# Side-chain changes in a minibinder against a c-SKI SMAD4-binding domain

The target was a c-SKI SMAD4-binding domain-containing protein from Bilateria, possibly represented by just one domain.

Target sequence: IVSRESSRVGVVYLHGQPIVSLNMDGKERLCLAQISNTLLKNFSYNEIHNRLRVALGITCVQCTPVQLEVLRKAGAMPSSSRRCGMITKREAERLVHSFLDDVIPPKLPDDFTFRVQHDCGWGCRGAFVPSRYNSSRAKCIKCLICDVYFSPNKFIFHFHKSINSKYNHPDAANFNSWRRHMKLIDEKKQGEIVLNAWEDVKAMFNGGNRRRL

Starting binder, 64 residues: MEAFLALLTPEELEQFLLYYRAFQEERRRNGDDDEDDELRFKKQMFIAMLDADEDEFEEFLRNN

Co-folded model of the target and the binder:
């Protein structure tokens, strides 16, 4: 027996903006195209999808042709659009918050540091100093070898080549790629509080955002 | 490419050249050269060396 319960159209308000939703597999999912074209209209498609996929780890569910037509009739997307990803309400909240709201840093001691590393290029280890992380380009990571401070994006391209260093070509396609490559040293041995604080820090200043240099 | 390299300090240029040699060596070992791979590498180095985002890279391309 074919189910007759089609996706029910709903509305969820984010920052005062009505966003069309569908019930998909028992979860309320919001139209990403509408979010992009309204709340995030000042950000590029690549910037939004990079933040979503790389920084936030969100995987869209694609609409079926029937669901697309429902979204078009509800005015959520242009009639010419042929694809739309759907994300949960919580995922949409995280995405919009990362662009439009200031991310509050986790409450940590003033002298706290994360011990971090990356394997891009020839690799390096550093001390990420959250109290210095006050902008997307803040020089907040001290290299443990040369004591020079770097921004997170620059740090994953900083290295100290040794005879035993192995090269790993960086897969760092954008300003936010450092979040994929920078790891806590001894991550498996860290407590949940430190691990959650690290994820909160990675959510701060999620890329170049809407300002131009 | 020359416009990009002109933005680097001598120290940054030295690091860029090490990455470029490693990139070329990896392509040689893995076979086929792809023009899109070269563009992706240049984009990655622009973003990394200038602490830039993708919109800034696209603006650079439009202006150069």

The target site combined aromatic residues (W122, F157, F159, Y167, F175) with a polar patch (R137, S151, N153, K154). The binder met it mainly through helices 2 and 3 and the loop leading to helix 4. All structures and outcomes here were computed, and none was measured in a laboratory. Each mutant was built on the best design so far and compared with it.

## Q44M/E59M

Binder Q44, in helix 3, hydrogen-bonded to the backbone of target P170 and touched A172; binder E59, in helix 4, had no steady target contact. The mutant was predicted to outperform the starting design, and both changes were kept. M44 lay against target F157 and P170, M59 made no lasting contact, and binder F41 left target H169. Methionine plausibly suited those nonpolar rings, although neither change was tested alone.

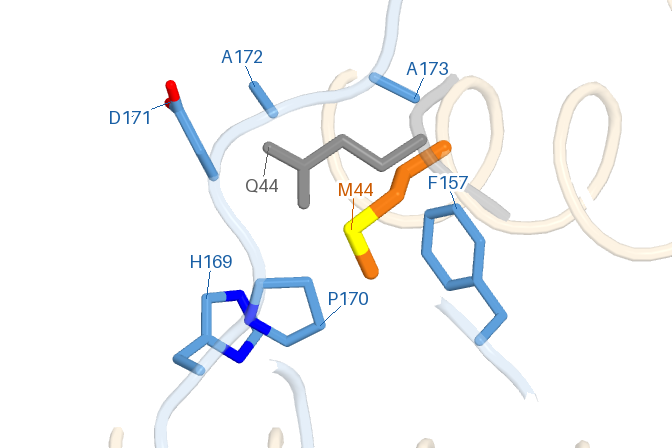
Q44M near target F157, P170 and A172, with the old side chain gray, the new one orange and target residues blue. Here and below, any dashes link polar atoms that lie close in one sampled model; the text counts only contacts that most of the models share.

## A48R

Binder A48, in helix 3, rested against target F157. Introducing arginine loosened predicted binding, and the change was dropped. No reliable pose emerged; a long, charged side chain probably fitted poorly so close to the ring.

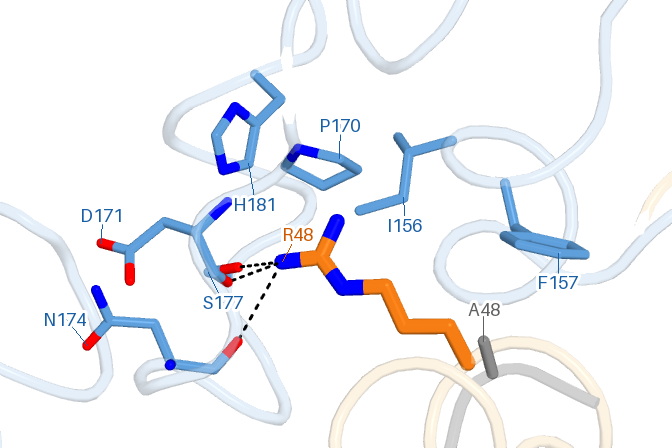
A48R near target I156, F157 and P170.

## E56L

Binder E56, in helix 4, formed a salt bridge with target R137. With leucine there, modelled association was disfavored relative to the best design so far. The binder could not be placed with confidence, perhaps because leucine cannot pair with arginine's charge.

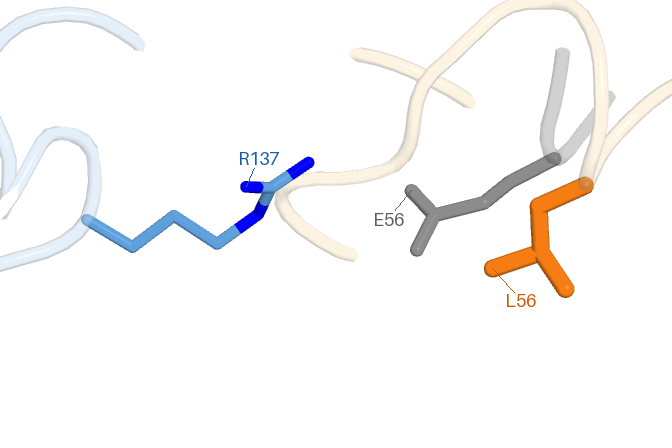
E56L beside target R137.

## D51Q

Binder D51, in the loop, hydrogen-bonded to target S151 and N153, made a backbone hydrogen bond with R137 and touched K154. The mutant was predicted to bind far more loosely. Its pose was uncertain, but the longer, neutral glutamine presumably could not reproduce this compact network.

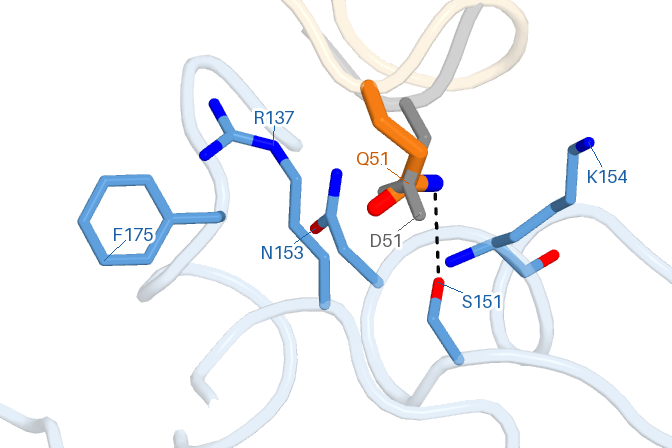
D51Q among target R137, S151, N153 and K154.

## M49Y

Binder M49, in helix 3, made a backbone hydrogen bond with target K154. With tyrosine, predicted binding got worse. Y49 only grazed target K154 and F157, and binder I47 lost its contacts with target N153 and N174. Despite gains elsewhere, the rigid ring may have unsettled this end of the helix.

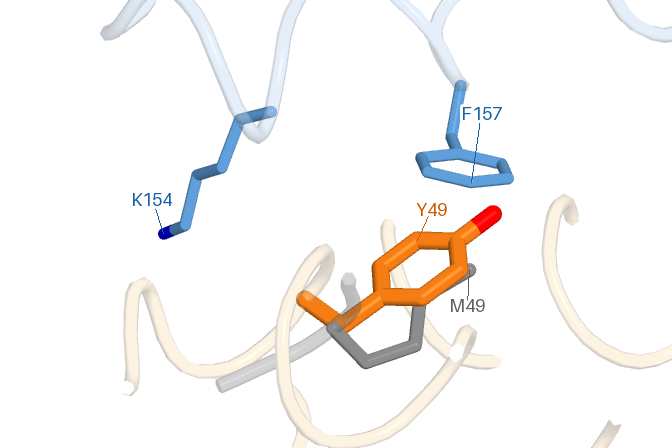
M49Y near target K154 and F157.

## A48G

This change removed the methyl group that binder A48 set against target F157. In its presence, modelled binding appeared enhanced, and it was carried forward. G48 merely brushed target N153, K154 and F157, while binder F23 left target H169. The contacts did not explain the gain, though glycine may have let the helix sit closer.

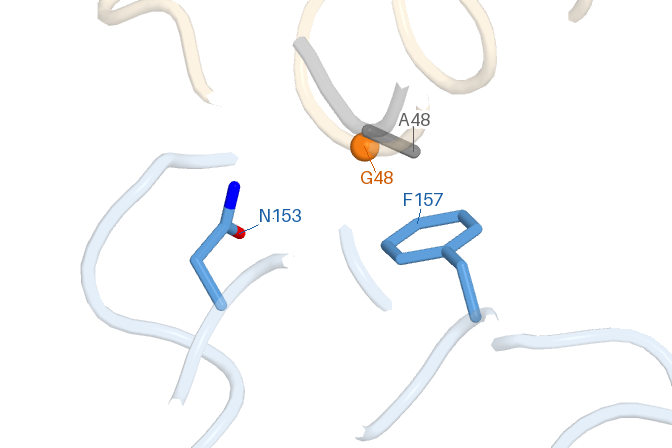
A48G near target N153 and F157.

## E54K

Binder E54, in helix 4, touched target N174. The lysine mutant was predicted to underperform the best design so far. K54 found no steady partner, and binder D53 lost contact with target F175. Reversing a charge may have weakened the attraction of this acidic stretch to target R137.

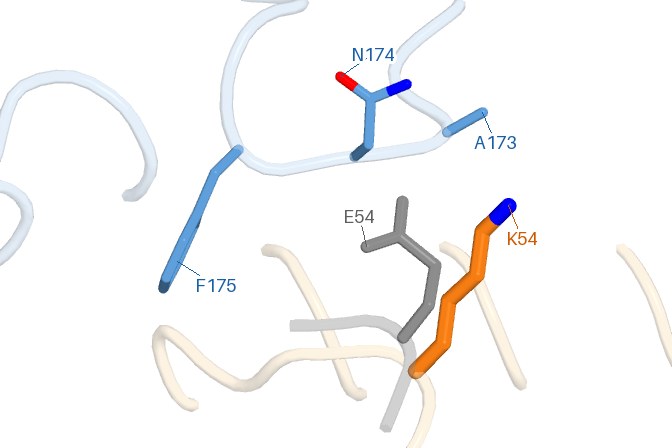
E54K near target A173, N174 and F175.

## D51G/D53S

Binder D51 held its hydrogen bonds to target R137, S151 and N153, while its loop neighbor D53 formed a salt bridge with R137 and touched F175. Replacing both loosened predicted binding greatly. No dependable pose remained, probably reflecting the loss of two carboxylates from the polar patch, in unknown shares.

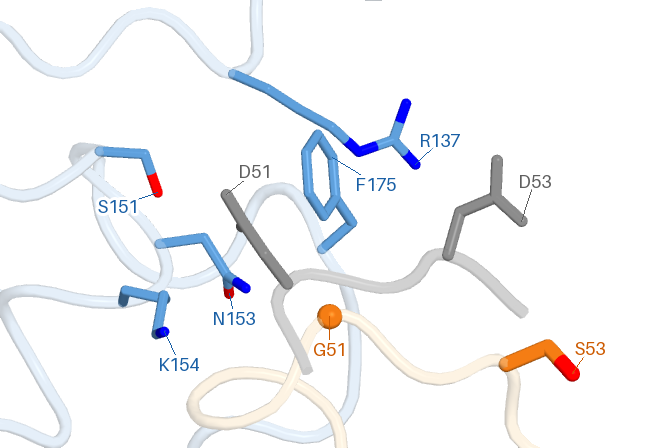
D51G/D53S laid onto the earlier design's pose, near target R137, S151, N153 and F175.

## Q15L

Binder Q15, in helix 2, lay against target F159. With leucine, computed association was strongly disfavored. L15 touched target F157 and F159, but the pose shifted, and binder Y19 lost both its contact with target W122 and its hydrogen bond to the F157 backbone. The added nonpolar contact apparently came at the expense of helix 2's fit.

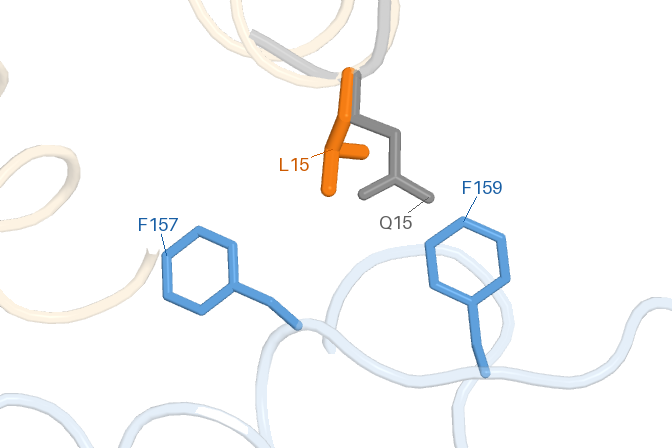
Q15L near target F157 and F159, with the old binder laid onto the new pose.

## Y19E

Binder Y19, in helix 2, nestled among target G121, W122, F157, F159, Y167 and P170 and hydrogen-bonded to the F157 backbone. The glutamate mutant was expected to bind much more weakly. E19 hydrogen-bonded to target Y167 and H169 but retained packing only with Y167. A smaller, charged side chain probably left the aromatic pocket underfilled.

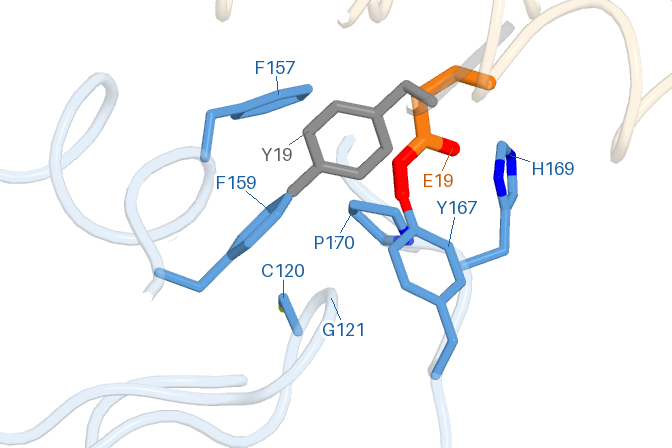
Y19E among target G121, F157, F159, Y167, H169 and P170.

## D51E

This change lengthened binder D51, the loop's link to target R137, S151 and N153, by one methylene while preserving its charge. Predicted binding got far worse. E51 kept the bonds to target R137 and S151 but lost the one to N153, suggesting that charge alone was insufficient without aspartate's reach.

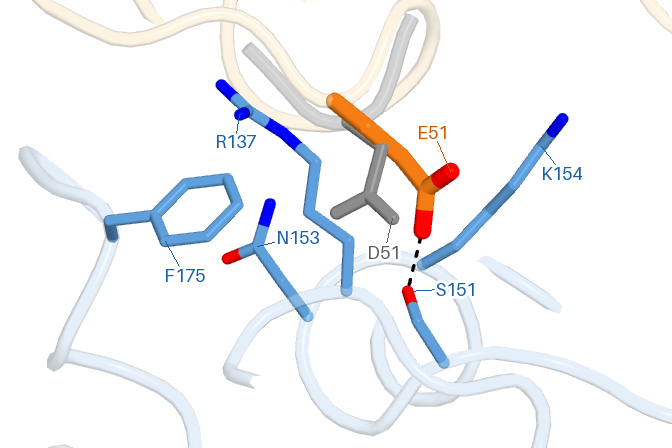
D51E among target R137, S151, N153 and K154.

## E12D/L18N

In helix 2, binder E12 formed a salt bridge with target K154, and binder L18 leaned on target W122 and F159. With both changes, modelled binding appeared enhanced, and the pair was retained. D12 preserved the salt bridge, while N18 kept both aromatic contacts and added a hydrogen bond to target K161. Binder Q15 also gained a hydrogen bond to target H158. An amide may suit this border between rings and a lysine, but its contribution was not isolated.

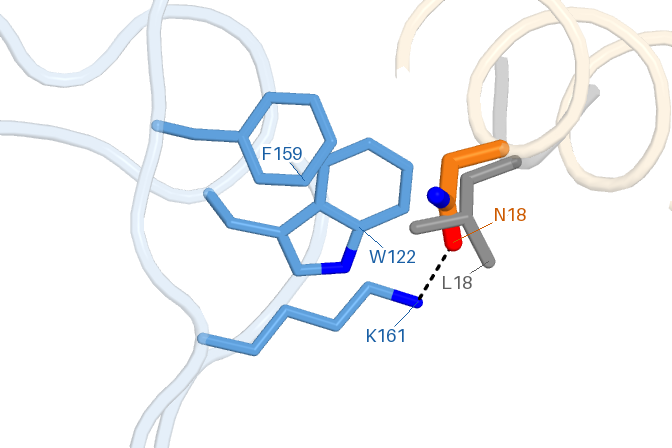
L18N near target W122, F159 and K161.

## D53F

Binder D53 paired with target R137 and touched F175. The phenylalanine mutant was predicted to underperform the best design so far by a wide margin. It had no trustworthy pose, suggesting that a ring near target F175 could not replace the salt bridge.

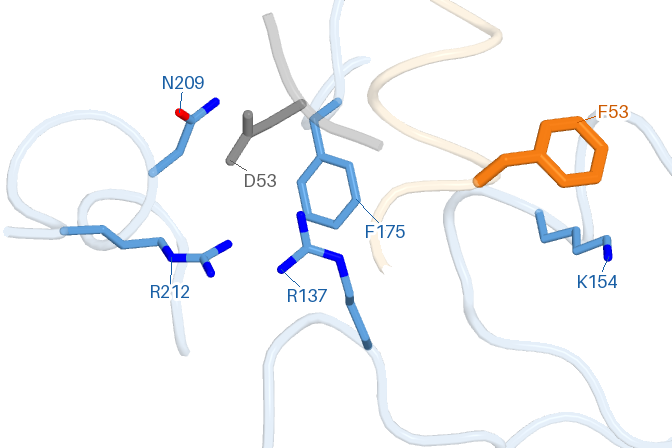
D53F laid onto the earlier design's pose, near target R137 and F175.

## Y19W

Binder Y19 occupied the pocket lined by target W122, F157, F159 and Y167. Enlarging it to tryptophan loosened predicted binding. W19 retained tyrosine's contacts and added target C120, but in helix 3, binder M44 left target H169 and binder I47 left target N153 and N174. The larger ring may have fitted locally while displacing the neighboring helix.

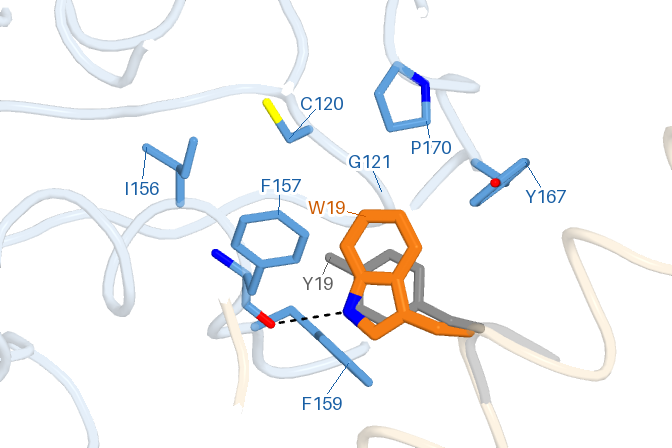
Y19W among target C120, G121, F157, F159 and Y167.

## N18L/A52G

Binder N18 touched target W122 and F159 and hydrogen-bonded to K161; binder A52, in the loop, skimmed target R137, N153 and F175. The double mutant's modelled association was heavily disfavored. L18 kept the aromatic contacts without the hydrogen bond, and G52 made only faint contact. The missing bond, a more flexible loop, or both could have been responsible.

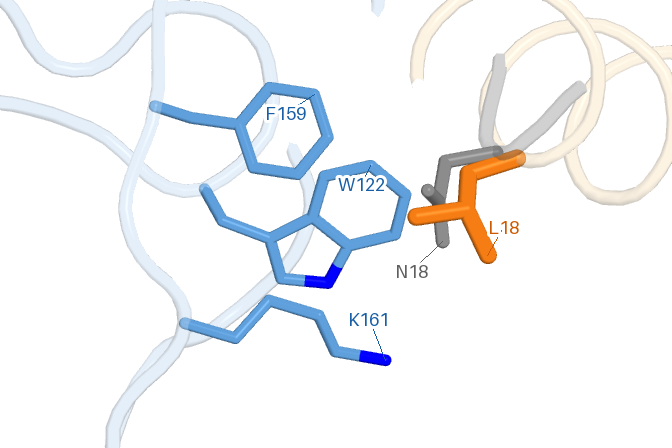
N18L near target W122, F159 and K161.

## I47F/G48I

In helix 3, binder I47 made a backbone hydrogen bond with target N153 and touched N174, while binder G48 hardly met the target. The mutant was predicted to bind far less tightly. F47 touched target A173 and N174 but lost the hydrogen bond. I48 reached target I156, F157 and A172, while binder M44 lost F157. Added bulk probably wedged the helix away, consistent with A48R, although either change could have contributed.

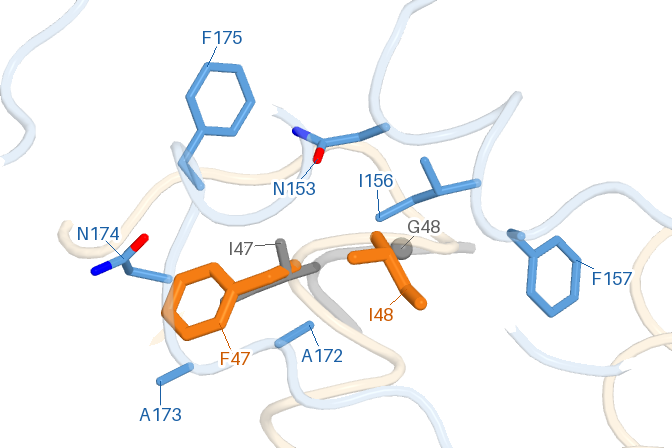
I47F/G48I near target N153, I156, F157 and N174, with the old binder laid onto the new pose.

## Q15H

Binder Q15 hydrogen-bonded to target H158 and lay against F159. With histidine, predicted binding got better, and the change was kept. H15 preserved both interactions, packed against target H158 and added a hydrogen bond to the F159 backbone. Its polar ring seemed to combine packing with the hydrogen bonding that leucine could not supply.

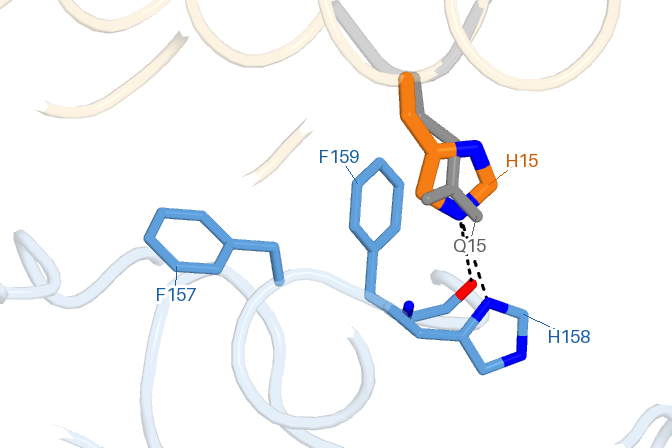
Q15H near target F157, H158 and F159.

## The resulting design

The best design overall carried E12D/Q15H/L18N/Q44M/A48G/E59M. It was predicted to bind far better than the starting design, with a confidently modelled interface.

Final binder: MEAFLALLTPEDLEHFLNYYRAFQEERRRNGDDDEDDELRFKKMMFIGMLDADEDEFEMFLRNN

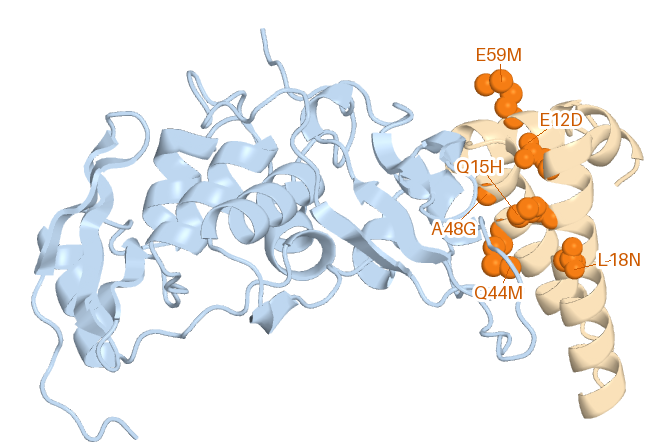
The whole final complex, with the target pale blue, the binder pale orange and side chains that differ from the start as orange spheres.

## What the predictions favored

The predictions favored two anchors. One was binder Y19 in the target's aromatic pocket, where tyrosine surpassed both glutamate and tryptophan. The other was an acidic stretch facing target R137, with aspartate at binder position 51 bonding to target S151 and N153, and binder D53 and E56 supplying salt bridges.

Around the pocket, the best design placed polar side chains: binder H15 against target H158 and F159, binder N18 beside target K161, and binder D12 opposite target K154. Helix 3 presented methionines at 44, 45 and 49 to target F157, with glycine at 48 and a backbone bond from binder I47 to target N153. D12, N18 and M44 improved the prediction only as members of pairs.

The predictions argued against bulk at binder positions 47 to 49, leucine at 15, lysine at 54, and lengthening D51 or removing the acids facing target R137. Extra nonpolar contact did not compensate when established hydrogen bonds were lost.